# Designing a minibinder against a TPR domain protein

This site posed a problem of mixed chemistry: aromatic and aliphatic side chains lay among charged ones, and a binder had to cover the former without stranding the latter away from water. The target was a TPR 11 domain containing protein from Endopterygota, possibly a single domain of it.

Target sequence: MGADKLMELVIELVKVEQPENYEKESWQMYEEEKLKEVPHLKELGNEEFKKKQYQKASSYAKAIGIIEQLMIKEKPHEEEWNELDKMKVPLLLNFAQCKLSQGDYYPVVEHCTTAIKTEPDNIKAYFRRAKAHVGAWNTKEAFEDLKKATELDPSLATAVKKEMAALE

The binder was an 82-residue minibinder with three helices and a long loop between the second and third.

Starting sequence: PTIREPAEEFVEFLRENPGLSEEEAETYMAIFIMMALIARGSANLSFPDDDGDSDELEMNYSDETREIMREFMRLVRERLAQ

Predicted complex (target, then binder):
């Protein structure tokens, strides 16, 4: 074995015998592969939604699960964790919309509440949570969420008031 | 859910809060009307694809939507007269 081949073998042995380094490399490849699935799953969910196949919201749920698995390895509130947490919000809201269309209100409340924790000024989350509360006969909770949505965007109430005035 | 429940809740809210200004009462009435529209399983509260869109209240000037709003306002007047 030549000197350069021996050096290559030594380098490979050092890499293999560094458990942290070996785990990190394998974990990084897994993370990159899994993260590429998220946009694909989102697009699949959007296509299913357009076809009114709401029971197949599993595409959004799979994407959320991937992100949550990736977040386990990150330190909460660090840059990488925050980026994953933000990426989750549109998926939570899309999943909630599918469940609204099915009349399944508990998952809507749960996922919109999670989205609000990440984005406290997300008008869409408050509006969708209110829709679920109306469907579940939780009138007080629906009022509070719509009140918050109109505080964040007063034009919501203005549009309704304009129609009220037009109807006498 | 029915239109009657949001209308009755609004009347009860007004009775519990007699000091509201006219503007405040109109805003809260608009919120309860949104609840009545939602309660009818309304296609009028749809929104565009989520990929870059906001969740918007779409007021289609359909006869159906206007009838829901008229019924809400009629029920409120009825209950306030009691």
């Amino acid at each position: 074995m030549g000197a350069d081949k021996l050096m290559e073998l030594v380098i490979e042995l050092v890499k293999v015998e560094q458990p942290e380094n070996y785990e990190k490399e394998s974990w990084q490849m897994y993370e990159e592969e899994k993260l590429k699935e998220v946009p694909h799953l989102k697009e699949l969910g959007n296509e299913e939604f357009k076809k009114k196949q709401y029971q197949k919201a599993s595409s959004y749920a799979k994407a959320i699960g991937i992100i949550e698995q990736l977040m386990i390895k990150e330190k909460p509130h660090e840059e990488e964790w925050n980026e994953l947490d933000k990426m989750k919000v549109p998926l939570l809201l899309n999943f909630a919309q599918c469940k609204l269309s099915q009349g399944d209100y508990y998952p809507v409340v749960e996922h919109c509440t999670t989205a609000i924790k990440t984005e406290p000024d997300n008008i869409k989350a408050y509006f969708r949570r209110a829709k679920a509360h109306v469907g579940a006969w939780n009138t007080k909770e629906a009022f509070e969420d719509l009140k918050k949505a109109t505080e964040l965007d007063p034009s919501l109430a203005t549009a309704v008031k304009k129609e009220m005035a037009a109807l006498e | 859910p029915t239109i009657r429940e949001p209308a009755e809740e609004f009347v009860e809210f007004l009775r519990e809060n007699p000091g509201l200004s006219e503007e405040e009462a109109e805003t809260y009435m608009a919120i309860f009307i949104m609840m009545a529209l939602i309660a009818r399983g309304s296609a009028n509260l749809s929104f565009p694809d989520d990929d870059g869109d906001s969740d918007e209240l779409e007021m289609n000037y359909s006869d159906e939507t206007r009838e829901i709003m008229r019924e809400f306002m009629r029920l409120v007047r009825e209950r306030l007269a009691q």

All structures and outcomes came from computation, and none was measured experimentally. Each trial mutated the working design, meaning the best binder so far, and was compared with it. Mutated residues always belong to the binder, and the partners they touch to the target.

## 1. E23Y/I31N/F47I

In helix 2, E23 grazed target K161 and I31 packed against F143, L146 and K147. Loop residue F47 lay on Q97 and R128.

With E23Y/I31N/F47I present, the binder's predicted hold stayed about the same, and the mutations were not kept. Y23 still grazed K161, and I47 moved to I123 and K124. N31 lost K147 but hydrogen-bonded to T150, which may have offset its greater polarity.

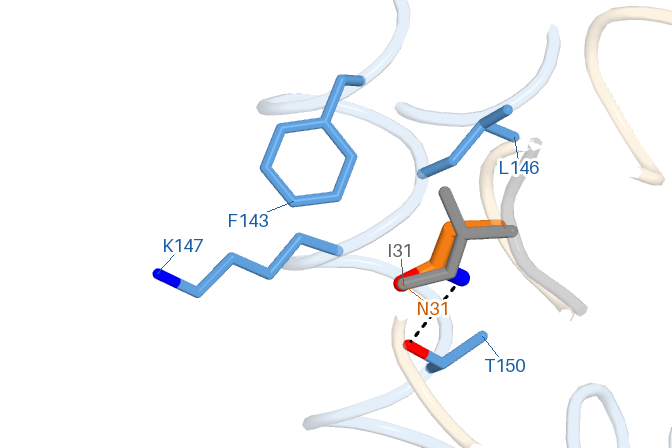
I31N beside target F143, L146, K147 and T150, with the old side chain gray, the new one orange and target residues blue. In every panel, a dashed line is a polar contact in that particular model; the discussion ignores those that don't recur across predictions.

## 2. M35I/I38A/R77L

In helix 2, M35 touched target V134, T139, A142, F143 and L146, while I38 touched K131 and V134. R77, in helix 3, had no stable partner.

Predicted binding, given M35I/I38A/R77L, stayed level, so the working design stood. I35 lost V134 and A142, A38 lost K131, and L77 remained unengaged. New polar contacts from the loop to target K42, K124 and K131 perhaps compensated for the reduced packing.

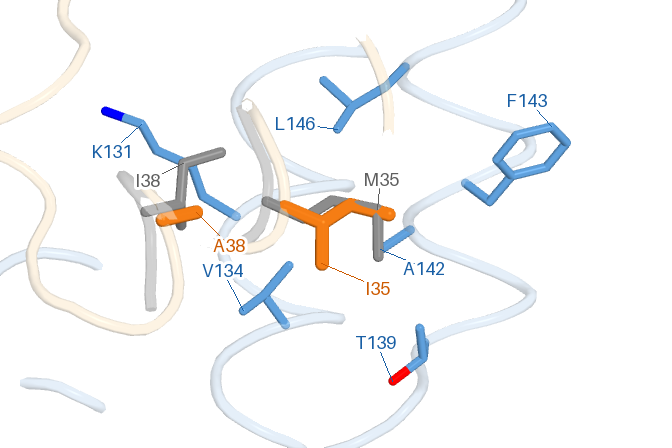
M35I/I38A with target K131, V134, T139, A142, F143 and L146.

## 3. T2W/N44D

Neither T2, near the N-terminus, nor N44, in the long loop, touched the target consistently.

Owing to T2W/N44D, the modelled complex strengthened, and this became the working design. Neither new side chain had a stable partner either. Elsewhere, binder D50 reached target F49 and binder M59 reached L156, while some helix contacts disappeared. The contacts did not explain the gain.

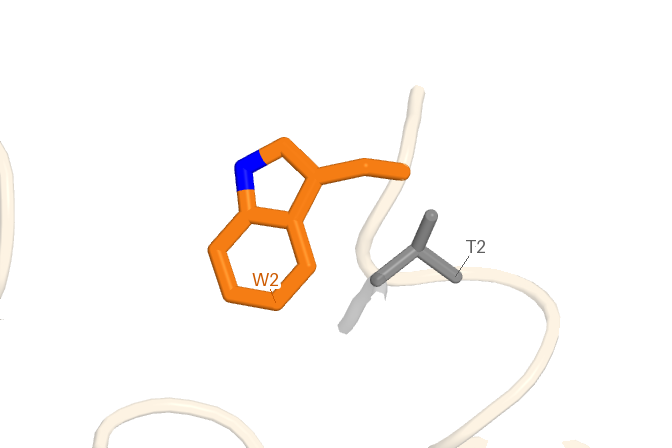
T2W, with the old binder laid onto the new pose and no target residue close enough to draw.

## 4. M29L/I31V/F47Y

In helix 2, M29 rested on target M164 and I31 on F143, L146 and K147. F47 now lay against I123, K124 and F127.

With M29L/I31V/F47Y, the binder was predicted to bind less tightly, and the variant was dropped. L29 kept M164, but V31 lost K147 and Y47 lost I123. Valine may have been too short, offering no hydrogen bond in exchange as asparagine had.

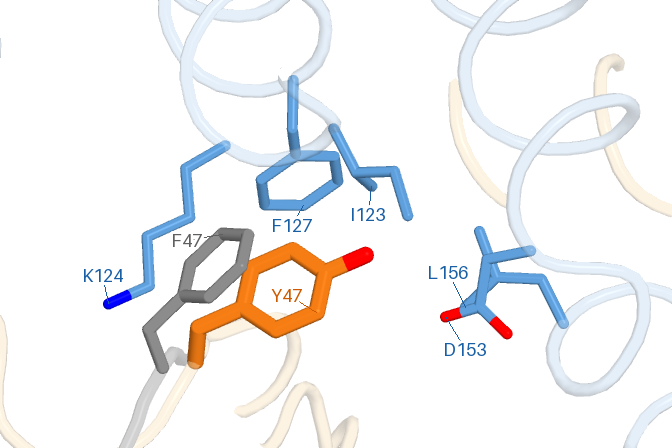
F47Y near target I123, K124, F127, D153 and L156.

## 5. F32E/Y61L

F32, in helix 2, packed against target F143. Loop residue Y61 had no lasting contact at this stage.

The computed verdict on F32E/Y61L was weaker binding, and both were discarded. E32 still touched F143 and L61 reached E163, but binder F13 came away from F143. A carboxylate was probably a poor replacement for a nonpolar ring against phenylalanine.

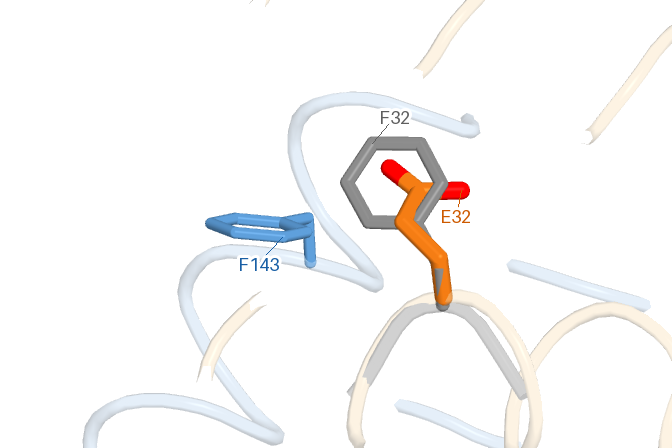
F32E next to target F143.

## 6. I33K/L45N

I33, in helix 2, had no stable partner in the working design. The backbone of loop residue L45 hydrogen-bonded to target K131.

The I33K/L45N variant looked like a far worse binder in the model and was set aside. The pose shifted, K33 lay on V160 and M164, and N45 only brushed Q97 and K131. Placing a charge against nonpolar residues and loosening the loop could both have contributed.

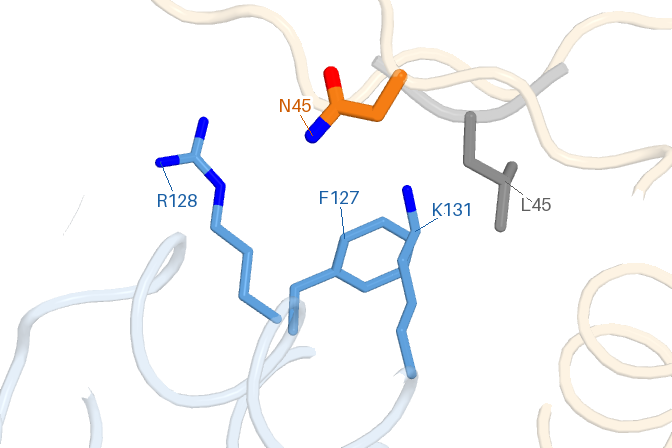
L45N near target F127, R128 and K131, with the old binder laid onto the new pose.

## 7. Y28Q/F47Y/D49E

Y28, in helix 2, covered target F143 and K147. In the loop, F47 touched I123, K124 and F127, and D49 held K124 by a salt bridge and a backbone hydrogen bond.

With Y28Q/F47Y/D49E present, the predicted hold loosened, so none was retained. Q28 hardly reached F143, Y47 lost I123, and E49 left K124 for target F49. Losing aromatic cover and an ion pair together was a plausible cause.

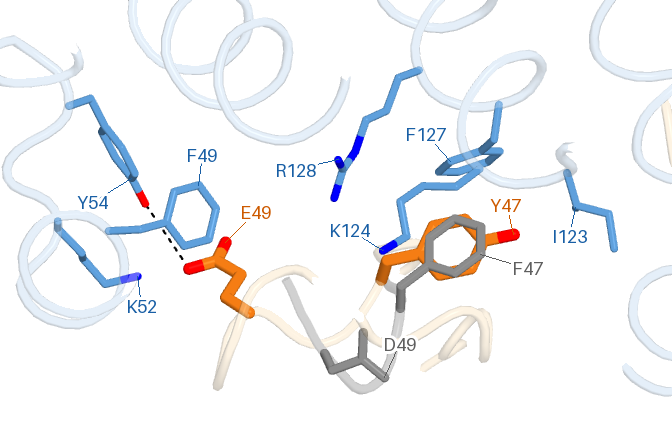
F47Y/D49E among target F49, I123, K124, F127 and R128.

## 8. S46P/M59I/Y61K

All three positions lay in the long loop. M59 packed against target L156, whereas S46 and Y61 had no consistent partners.

Predicted binding, given S46P/M59I/Y61K, rose, and the variant became the working design. The pose shifted: P46 skimmed K124 and R128, I59 settled on A159, V160 and E163, and K61 formed a salt bridge with E163. Binder W2 also reached V134 and W137. Charge pairing, new packing and a proline-stiffened loop may each have helped.

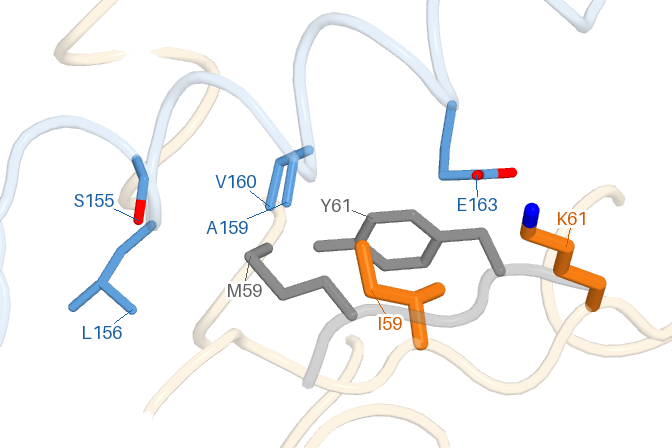
M59I/Y61K against target L156, A159, V160 and E163.

## 9. E9M/F47V/L57N

E9, in helix 1, touched target T139. In the loop, F47 now sat against F49, N94 and Q97, and L57 against F127 and A159.

Owing to E9M/F47V/L57N, the modelled complex weakened, and the mutations were dropped. The pose moved, with M9 keeping T139, V47 switching to F127 and N57 losing its partners. The loop had probably given up useful nonpolar anchoring.

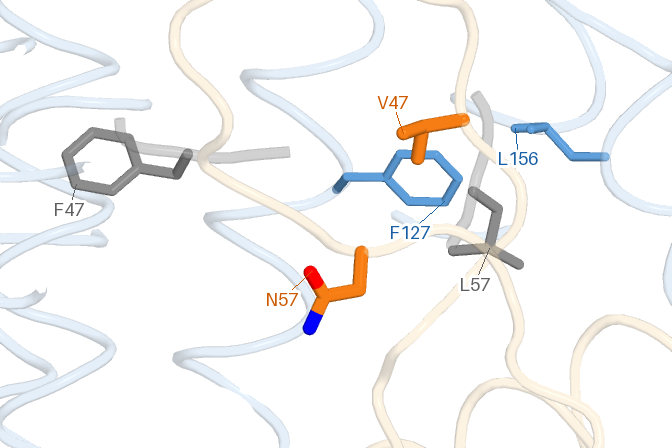
F47V/L57N near target F127 and L156, with the old binder laid onto the new pose.

## 10. F32M/K61Y

F32 lay against target F143, and K61 was ion-paired with E163.

With F32M/K61Y, the binder was predicted to bind far less tightly, and the working design stood. M32 and Y61 kept the same neighbors, but the salt bridge vanished, the pose shifted, and binder W2 left V134 and W137. Removing both a ring contact and a complementary charge likely unsettled the interface.

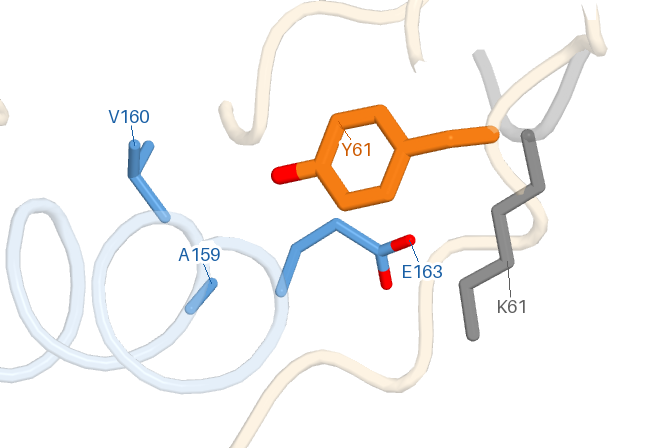
K61Y beside target A159, V160 and E163.

## 11. T27V/I31T/L57S

In helix 2, T27 hydrogen-bonded to target K161, and I31 touched F143, L146, K147 and T150. Loop residue L57 covered F127 and A159.

The computed verdict on T27V/I31T/L57S was much weaker binding, and none was kept. The binder took a different pose, in which V27 lay on T150, T31 no longer reached T150 and S57 had no stable partner. A lost hydrogen bond and diminished nonpolar packing may have combined.

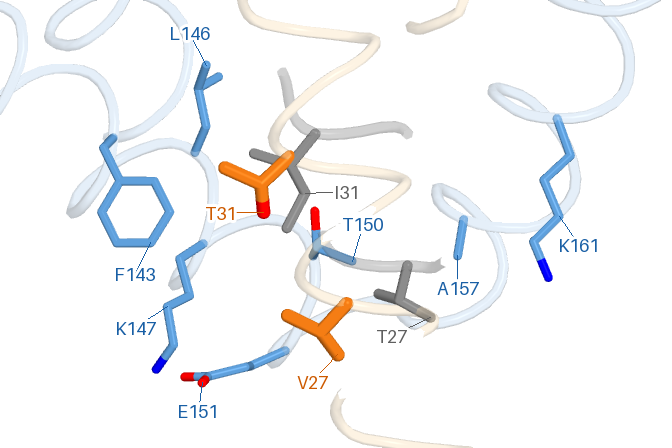
T27V/I31T with target F143, L146, K147, T150 and K161.

## 12. T27I/K61I

T27 and K61 each made a polar contact, a hydrogen bond to target K161 and a salt bridge to E163 respectively.

The T27I/K61I variant looked like a worse binder in the model and was discarded. I27 only skimmed T150 and K161, while I61 lay on E163 without pairing with its charge. These charged target residues apparently preferred polar partners.

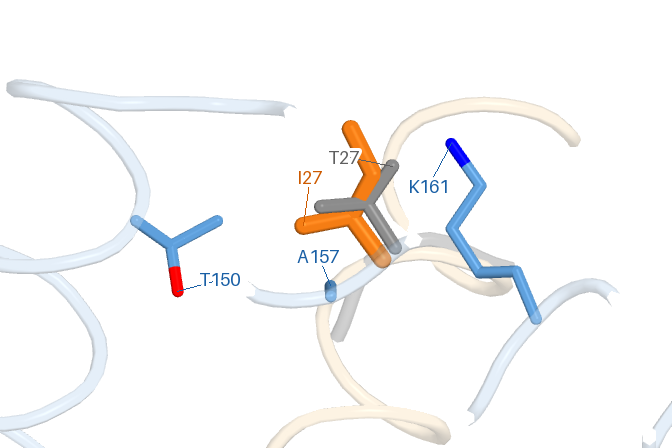
T27I near target T150, A157 and K161.

## 13. F32Y/L45A/R70E

F32 touched target F143, loop residue L45 packed against K124 and F127, and R70, in helix 3, rested on L167.

With F32Y/L45A/R70E present, the predicted hold loosened sharply, so the variant was dropped. Y32 and E70 kept their partners, but A45 merely grazed Q97, and binder F13 left F143. Losing leucine's bulk was a likely factor, although the added hydroxyl and reversed charge could also have mattered.

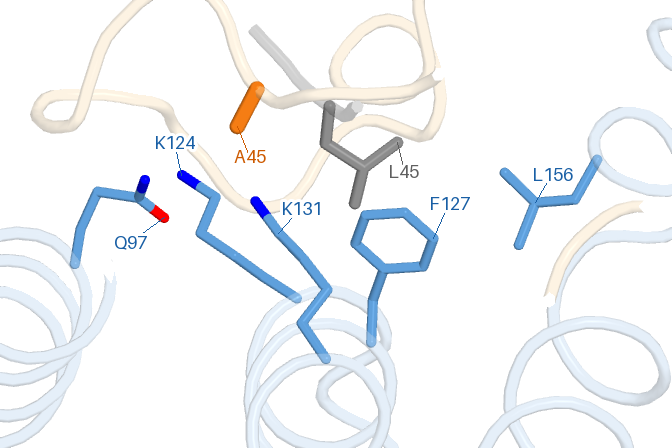
L45A among target Q97, K124, F127 and K131.

## 14. F32M/D50M

F32 packed against target F143, while loop residue D50 had no lasting contact.

Predicted binding, given F32M/D50M, dropped, and neither was retained. M32 stayed on F143 and M50 found no partner, but binder E9 lost T139 and binder F13 lost F143. The ring at position 32 may have helped hold helix 1 against the target, though D50M was not tested separately.

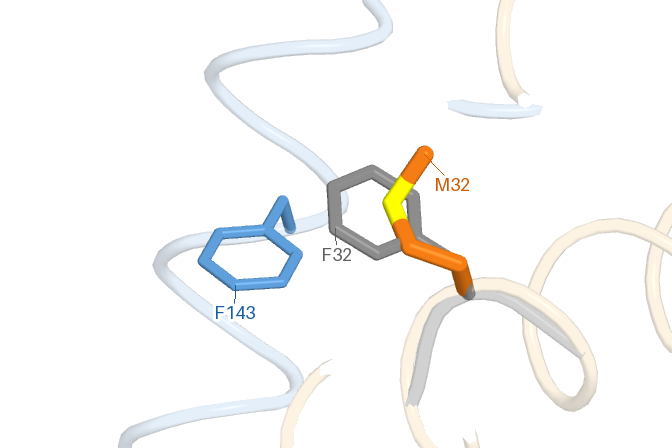
F32M next to target F143.

## 15. M34W/D55Q

M34, in helix 2, sat among target L146, L156 and V160. Loop residue D55 formed a salt bridge with K124.

Owing to M34W/D55Q, the modelled complex weakened greatly, and the working design stood. W34 touched F127 and V160 and hydrogen-bonded to the L156 backbone, but lost L146. Q55 had no stable partner. The indole may have been too bulky, with the broken ion pair adding to the cost.

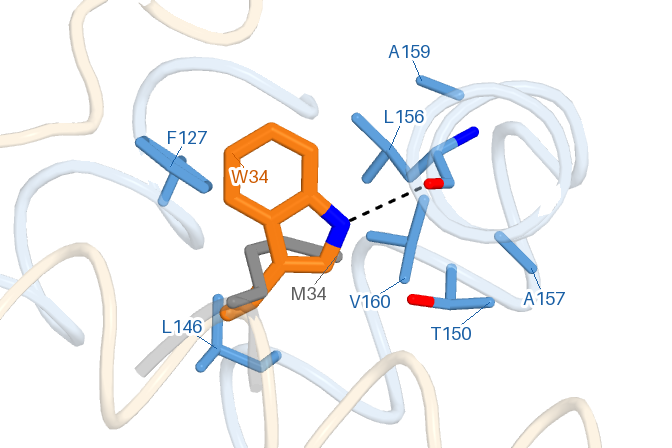
M34W amid target F127, L146, L156 and V160.

## 16. W2S/M34L/D44N

W2 packed against target V134, W137 and T139 and hydrogen-bonded to the V134 backbone. M34 touched L146, L156 and V160, and D44 formed a salt bridge with K131.

With W2S/M34L/D44N, the binder was predicted to bind about as tightly, and the mutations were not adopted. S2 kept only W137, L34 touched F127, L146 and V160, and N44 hydrogen-bonded to K131. Leucine seemingly preserved the aliphatic packing, and neither W2 nor D44 looked essential in this combination.

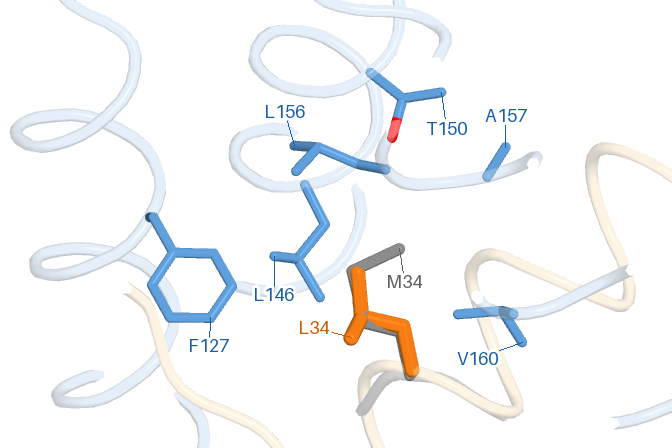
M34L amid target F127, L146, L156 and V160.

## 17. W2Y/F47Y

W2 covered target V134, W137 and T139, with a hydrogen bond to the V134 backbone. F47 lay against F49, N94 and Q97.

The computed verdict on W2Y/F47Y was steady binding, leaving the working design unchanged. Y2 packed against V134 and W137 and hydrogen-bonded to T139, while Y47 kept F49 and Q97. Tyrosine probably preserved enough aromatic surface at both positions in this pose.

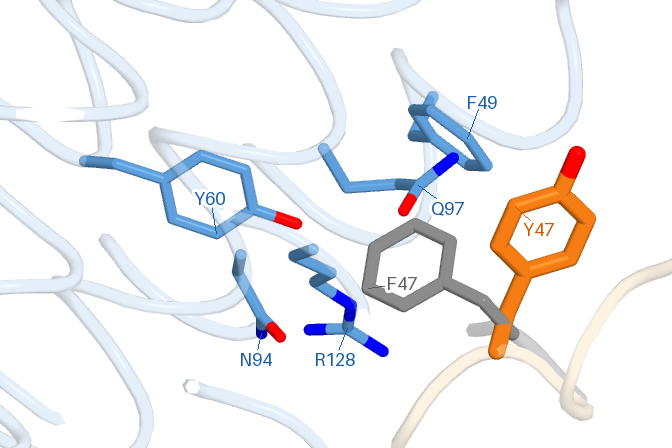
F47Y with target F49, Y60, N94, Q97 and R128.

## 18. M34R/D55M

M34 occupied the nonpolar patch formed by target L146, L156 and V160, and D55 paired with K124.

The M34R/D55M variant looked like a worse binder in the model and was set aside. R34 touched L156 and V160 and hydrogen-bonded to the L156 backbone but lost L146, and M55 had no lasting contact. A charge in this patch was probably costly, although the lost salt bridge could equally have been responsible.

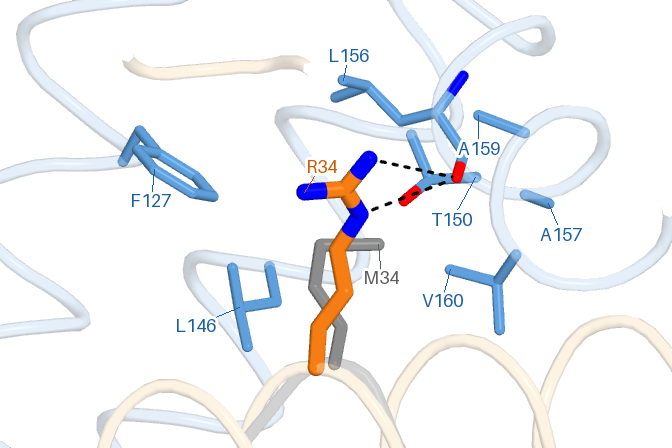
M34R amid target F127, L146, L156 and V160.

## What this target wants

The overall best design came from trial 8 and carried T2W/N44D/S46P/M59I/Y61K. It was predicted to bind far better than the starting design, with a confidently modelled interface.

Final sequence: PWIREPAEEFVEFLRENPGLSEEEAETYMAIFIMMALIARGSADLPFPDDDGDSDELEINKSDETREIMREFMRLVRERLAQ

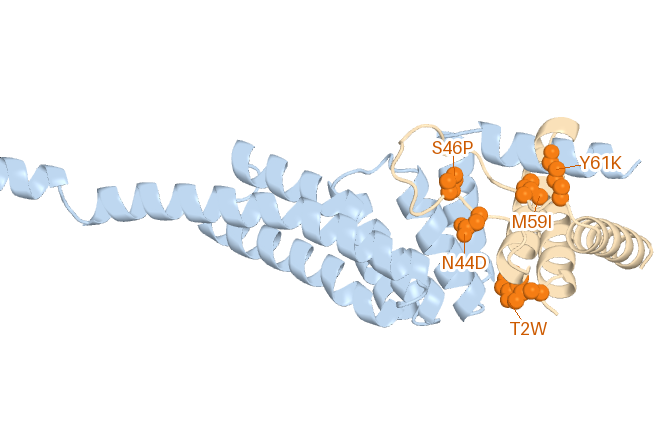
The final complex, with the target pale blue, the binder pale orange and side chains that differ from the start as orange spheres.

Because mutations were always tested in groups, preferences at single positions were inferences. The predictions favored a largely nonpolar helix 2, with aromatic Y28 and F32 on target F143, I31 and M35 around F143 and L146, and methionine or leucine at position 34 against L146 and V160. In the loop, they favored sizeable nonpolar side chains: L45 and L57 on target F127, I59 on A159 and V160, and a ring at position 47. Around this packing, they favored complementary polar groups, with binder T27 meeting K161, D55 meeting K124 and K61 meeting E163. Positions 2 and 44 appeared more forgiving.

The predictions argued against replacing F32, introducing charge at positions 33 or 34, or crowding position 34 with tryptophan. They also disfavored trading L45 or L57 for small or polar residues, and removing the polar partners of target K124, K161 and E163.